Client: The target is a Pseudomonas HigB family toxin, from a type II toxin-antitoxin system. Where does my 66-residue minibinder sit on it?

Target: MRLIGREKLTPLQGKGDRAEKWLRGWVAEIISAHWKQPADVNEQFPNSSLKGDGVFHFPVESCGVAIQLMIAFPQGVALITDLISEDKHEH

Starting binder: SSSVSEEEVEKVVKLIRKYLEEVKKEGVKDEDEVFEKVFPKVKPYLNSQELLEIFVDVILEYFENQ

In silico complex, binder last:
């Protein structure tokens, strides 16, 4: 897949070694992937959640954050669109 | 699915092209940067898989023609 918007991952760079290692692996897996349909995504990332309309959430290890990815399957393009807080515990 | 009208497509394509002209005037040449600058401005209108795919196609065609 062609991965676009990797600069949106910058806030995750300081979240610790485990999160950073997971993130590097996640990026490498997506770049190497040849996803043709939504089921291919969940097969490779069982913890991913399809939100509808080509939108997927990927929980980041130990961060309380999920990456929102929008996928145009015919074009082979994956767009990083947002970081989603899974728990609102930032007070 | 035929959930998206031709009228909606035309409106969204016009909007994408408008913002592409703006980034062109700014001298933006990097494809990732163009996606990053245009996407937030059109995101409220990309409410279906079909419109998302159209957005990606319009951006890719823009770079093919540069």
């Amino acid at each position: 897949m062609r991965l676009i918007g990797r600069e949106k991952l910058t806030p995750l760079q300081g979240k610790g070694d485990r999160a950073e290692k997971w993130l590097r692996g996640w990026v490498a897996e997506i770049i190497s992937a040849h996803w043709k349909q939504p089921a291919d995504v969940n097969e490779q990332f069982p913890n991913s959640s399809l939100k509808g309309d080509g939108v997927f959430h990927f929980p980041v290890e130990s961060c309380g954050v999920a990456i929102q990815l929008m996928i145009a399957f015919p074009q082979g393009v994956a767009l990083i669109t947002d970081l989603i807080s899974e728990d609102k515990h930032e007070h | 699915s035929s959930s998206v009208s031709e009228e909606e497509v035309e409106k969204v394509v016009k909007l994408i092209r408008k913002y592409l002209e703006e980034v062109k005037k700014e001298g933006v040449k990097d494809e990732d940067e163009v996606f990053e600058k245009v996407f937030p401005k059109v995101k409220p209108y990309l409410n279906s898989q079909e419109l998302l795919e159209i957005f990606v196609d319009v951006i890719l065609e823009y770079f093919e023609n540069q």

Consultant: Its second and third helices cover a largely nonpolar patch of target strands, including I4, M70, A72, V77 and L79, bordered by charged R2, E7, D53 and D82. All structures and binding outcomes here are computed, not measured. Each step is compared with the reference, the best design so far.

Client: The first step combines E31R, E36R and Q49E. Binder E31 forms a salt bridge with target R2, E36 lies near target E7, and Q49 hydrogen-bonds to the target backbone at G54 and I71. Is it true that binding would be unaffected?

Consultant: No, predicted binding drops sharply. The binder has no reliable placement, so neither new contacts nor individual blame can be assigned.

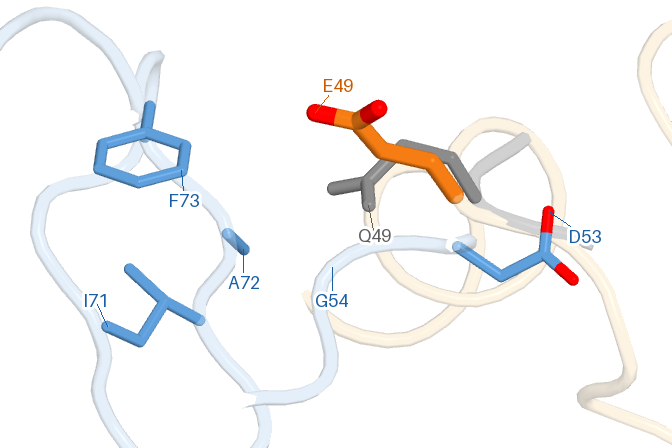
Q49E near target D53, G54, I71 and F73, with the old side chain gray, the new one orange and target residues blue. The close-ups each come from a single predicted structure, whose polar contacts are dashed; the text goes by what most predictions agree on, which may be fewer bonds.

Client: Good or bad for binding: E36M alone, replacing that glutamate near target E7?

Consultant: Very good, by prediction, and it becomes the reference. M36 rests against target I4, G5 and K8, while binder D32 gains a hydrogen bond to target G5's backbone. Trading charge repulsion for nonpolar contact probably explains it.

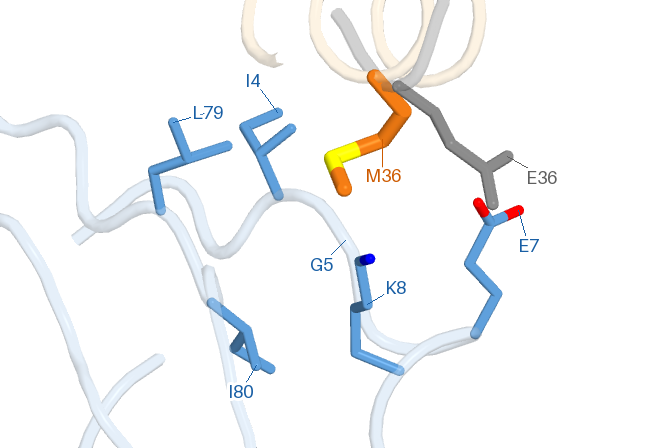
E36M near target I4, G5, E7 and K8.

Client: Binder V13 has no steady target contact, F39 touches target M70, L79 and T81, and E53 touches target A72, P74 and Q75. Do V13I, F39L and E53N together compromise binding?

Consultant: No, they are a predicted improvement, and all carry forward. I13 stays off the interface, L39 keeps target L79 and T81, and N53 touches target P74 while its backbone hydrogen-bonds to target Q75. Binder D32 trades its bond to target G5 for a salt bridge with target R2. No single substitution can take the credit.

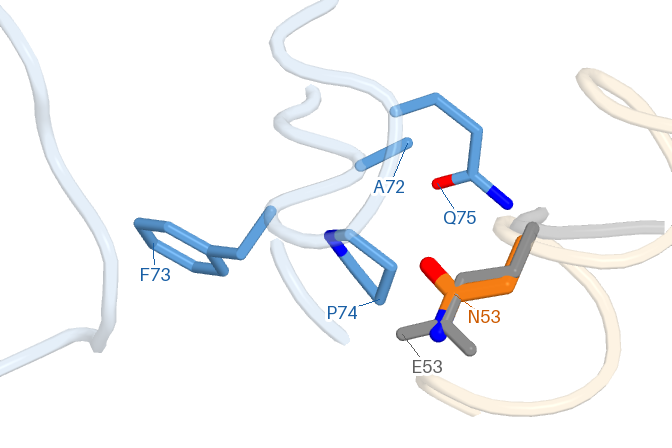
E53N beside target A72, F73, P74 and Q75.

Client: Binder F55 leans on target L79. Gain, loss or no change from F55W?

Consultant: A predicted loss. W55 still meets L79, but binder L39 loses that contact and binder K43 leaves target M70. The larger ring may displace its neighbours.

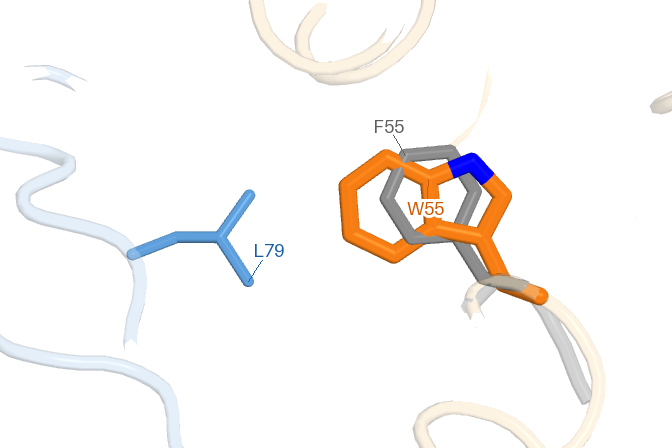
F55W beside target L79.

Client: Binder D32 pairs with target R2 and touches target I4. How does D32V affect affinity?

Consultant: No discernible effect is predicted, so the reference stands. Valine only grazes target R2, I4 and G5, suggesting that this salt bridge is dispensable.

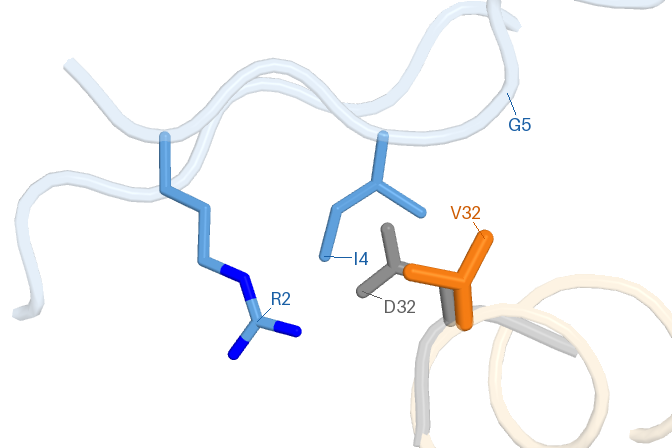
D32V near target R2, I4 and G5.

Client: Binder E31 also pairs with target R2. Up, down or flat after E31L?

Consultant: Flat, as modelled. L31 still touches R2, but the salt bridges from binder positions 31 and 32 disappear, and D32 sits near target E7. Nonpolar contact may compensate, or those bridges may contribute little.

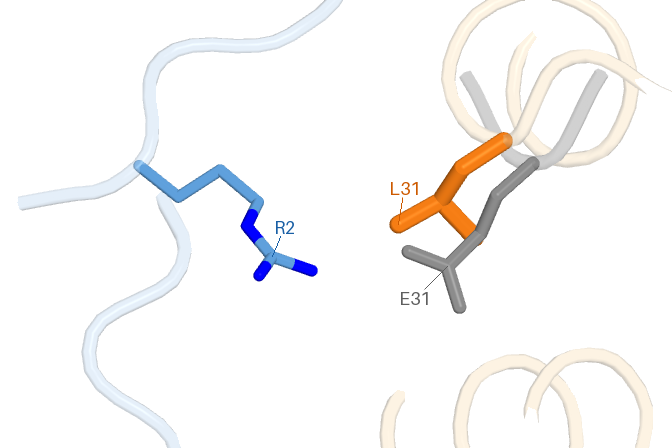
E31L beside target R2.

Client: Next are E31Q, F55T and V56I. The old residues meet target R2, target L79, and target A72, Q75 and V77, respectively. Would binding be unaffected?

Consultant: No, it is expected to drop. Q31 hydrogen-bonds to target R2 and I56 keeps valine's partners, but T55 has no steady contact and binder L39 loses target T81. Losing the aromatic ring is a plausible cause, though this step doesn't isolate it.

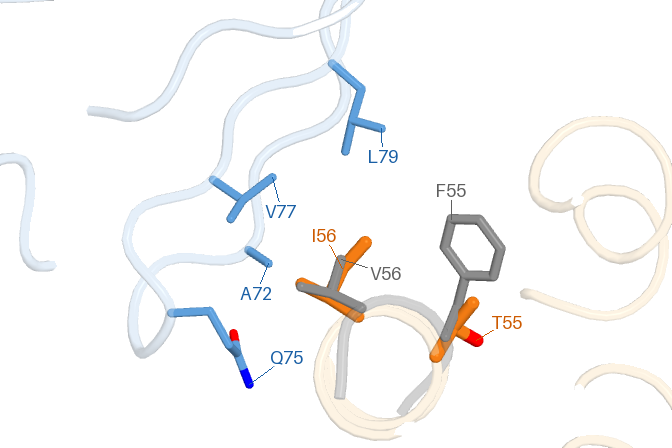
V56I and F55T near target A72, Q75, V77 and L79.

Client: Is V56M alone good or bad, given valine's seat against target A72, Q75 and V77?

Consultant: Bad, with a large predicted loss. Methionine keeps those partners and reaches target L79, but binder F55 loses L79 and binder E31 fits less closely against target R2. The space probably suits a compact side chain.

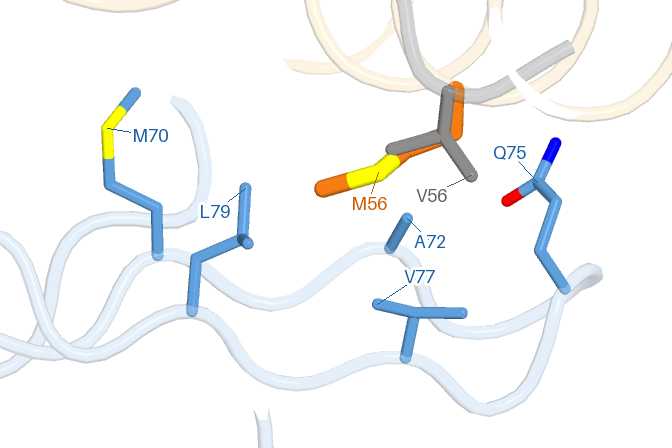
V56M among target M70, A72, Q75, V77 and L79.

Client: Binder L52 nestles against target G54, M70 and I71. Does L52Q compromise binding?

Consultant: Yes, severely, in the prediction. Q52 touches target D53 and M70 and hydrogen-bonds to D53's backbone. Binder F55 gains target M70, but binder L39 loses target L79, and binder K43 loses target M70 and D82. A polar amide seems a poor replacement for leucine on this greasy surface.

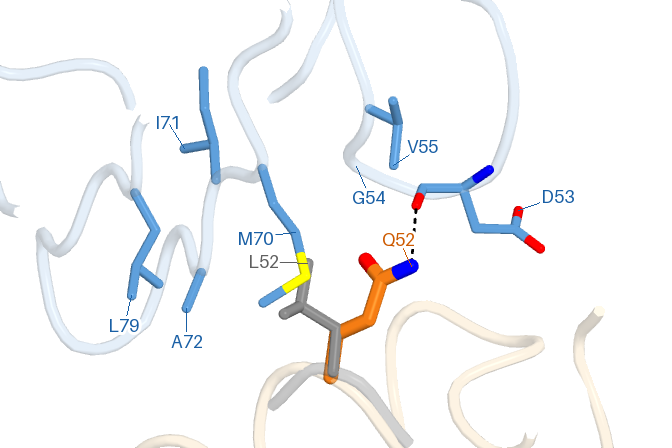
L52Q near target D53, G54, M70 and I71.

Client: With binder L52 and V56 seated as before, and L60 against target Q75, is it gain, loss or no change from L52M, V56A and L60A?

Consultant: A large computed loss. M52 touches target M70, I71 and A72, but A56 keeps only target Q75 and A60 has no steady partner. Binder F55 and D57 also lose their contacts. The alanines may leave the interface underfilled, though the effects can't be separated.

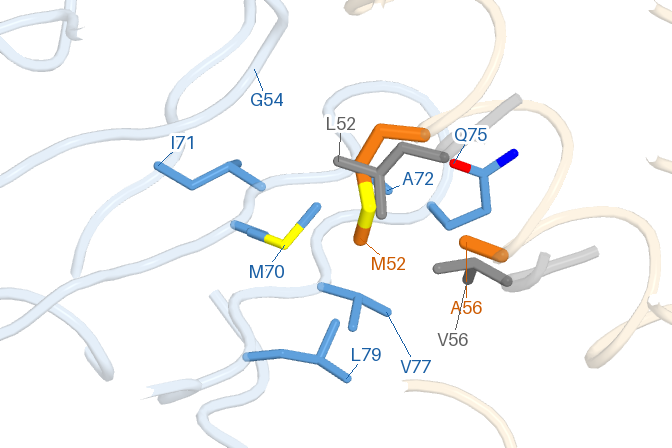
L52M and V56A near target M70, I71, A72, Q75 and V77.

Client: Binder K43 touches target M70 and forms a salt bridge with target D82. Evaluate the effect of K43Q on affinity.

Consultant: Predicted affinity is about the same, and K43 stays. Glutamine keeps the M70 contact without the bridge, so the charge appears optional.

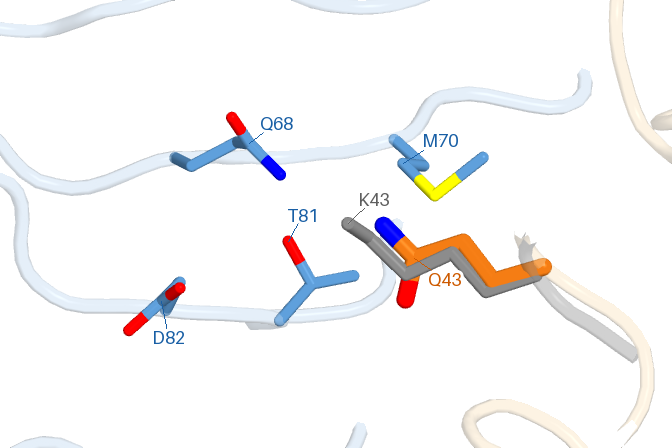
K43Q near target Q68, M70, T81 and D82.

Client: In the binder's loop, L46 also touches target M70, while S48 skims target D53. Up, down or flat after K43L, L46T and S48Y?

Consultant: Far down, by prediction. L43 keeps target M70, but T46 loses it and, like Y48, only brushes target D53. Binder L52 and F55 lose target G54 and L79, respectively. The altered loop may seat the third helix less well, but no substitution is isolated.

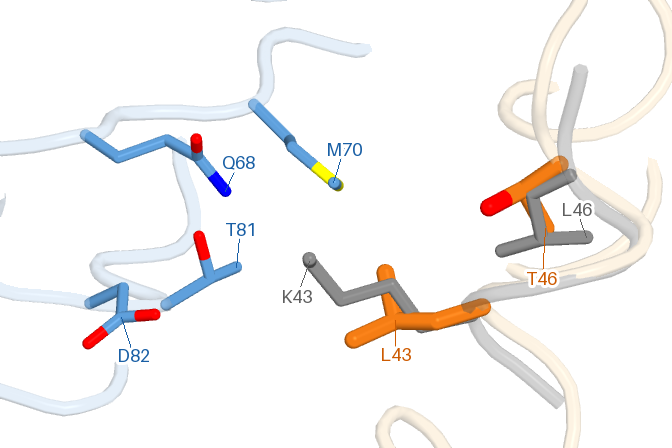
K43L and L46T near target Q68, M70, T81 and D82.

Client: Back to binder D32, against target R2 and I4. Is it true that D32E leaves binding unaffected?

Consultant: Yes, essentially, in the model. Glutamate keeps the salt bridge and the I4 contact, so the extra length seems tolerated, although binder E31 lies less snugly on target R2.

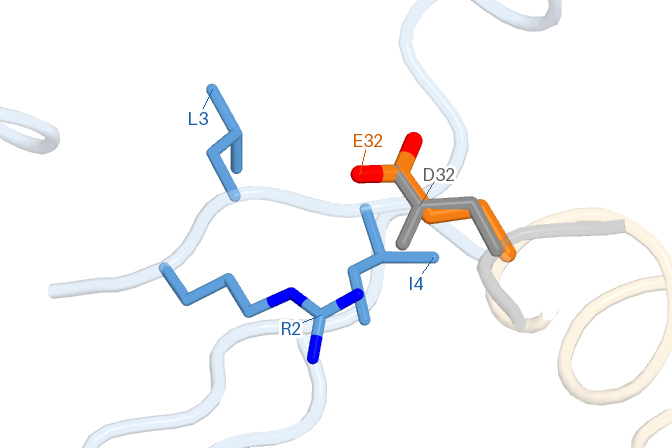
D32E beside target R2, L3 and I4.

Client: Binder D32 and S48 start as before, while Q49 bonds to the target backbone at G54 and I71 and touches target F73. Good or bad: D32N, S48T and Q49S?

Consultant: Neither, as computed, so none is kept. N32 hydrogen-bonds to target E7 and G5's backbone, T48 hardly reaches target D53, and S49 touches D53 and keeps the G54 bond. The new polar contacts may offset those lost.

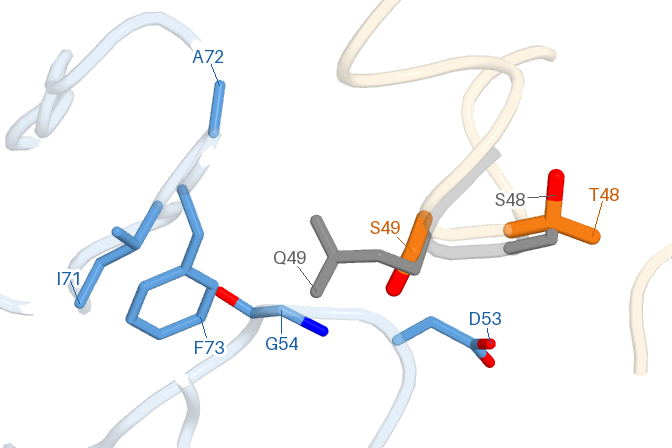
Q49S and S48T near target D53, G54, I71 and F73.

Client: Binder D57 lies against target Q75 and hydrogen-bonds to it. Does D57E compromise binding?

Consultant: No, it is predicted to match the reference. E57 makes only glancing contact with Q75, suggesting that the bond adds little.

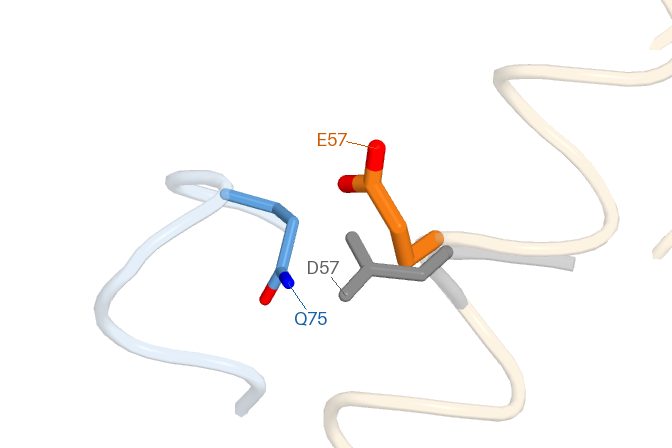
D57E beside target Q75.

Client: Binder N53 touches target P74, and its backbone bonds to target Q75. Gain, loss or no change from N53T?

Consultant: A predicted loss. T53 keeps the backbone bond but rests on Q75 instead of P74, and binder L52 shifts from target G54 to A72. Threonine's branching close to the backbone may change how the helix sits.

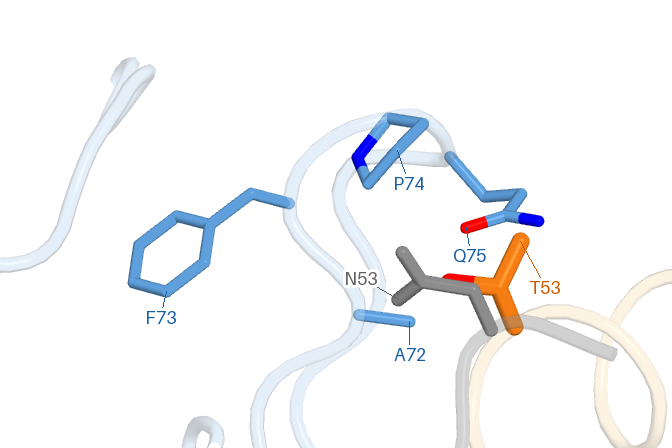
N53T beside target A72, F73, P74 and Q75.

Client: Which design is best overall?

Consultant: The one carrying V13I, E36M, F39L and E53N. It has a confidently modelled interface and is predicted to bind far better than the start.

Final binder: SSSVSEEEVEKVIKLIRKYLEEVKKEGVKDEDEVFMKVLPKVKPYLNSQELLNIFVDVILEYFENQ

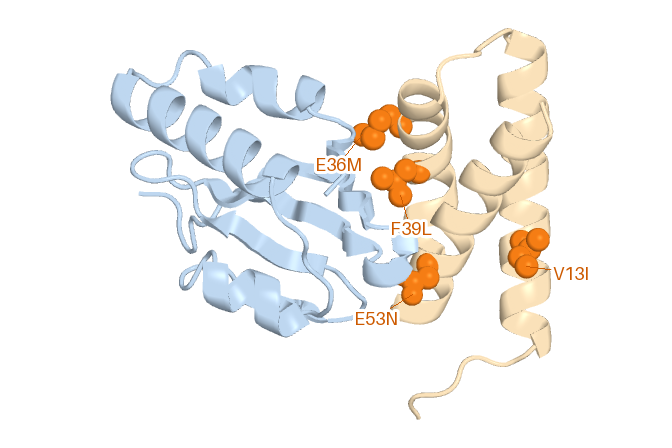
The whole final complex, with the target pale blue, the binder pale orange and side chains that differ from the start as orange spheres.

Client: So what does this target want from a binder?

Consultant: The predictions favor closely fitted nonpolar side chains. On the binder's second helix, that means methionine at 36 by target I4, G5 and K8, with F35 and L39 covering target L79. On the third, they favor leucine at 52 against target M70, phenylalanine at 55 against target L79, and compact valine at 56 against target A72 and V77. Asparagine is preferred to threonine at 53, and binder L46 and L60 look worth keeping, though that evidence comes from combined substitutions.

Individual salt bridges and hydrogen bonds from binder positions 31, 32, 43 and 57 appear negotiable. The predictions argue against an acidic residue at 36 beside target E7, a polar one at 52, and extra bulk at 55 or 56.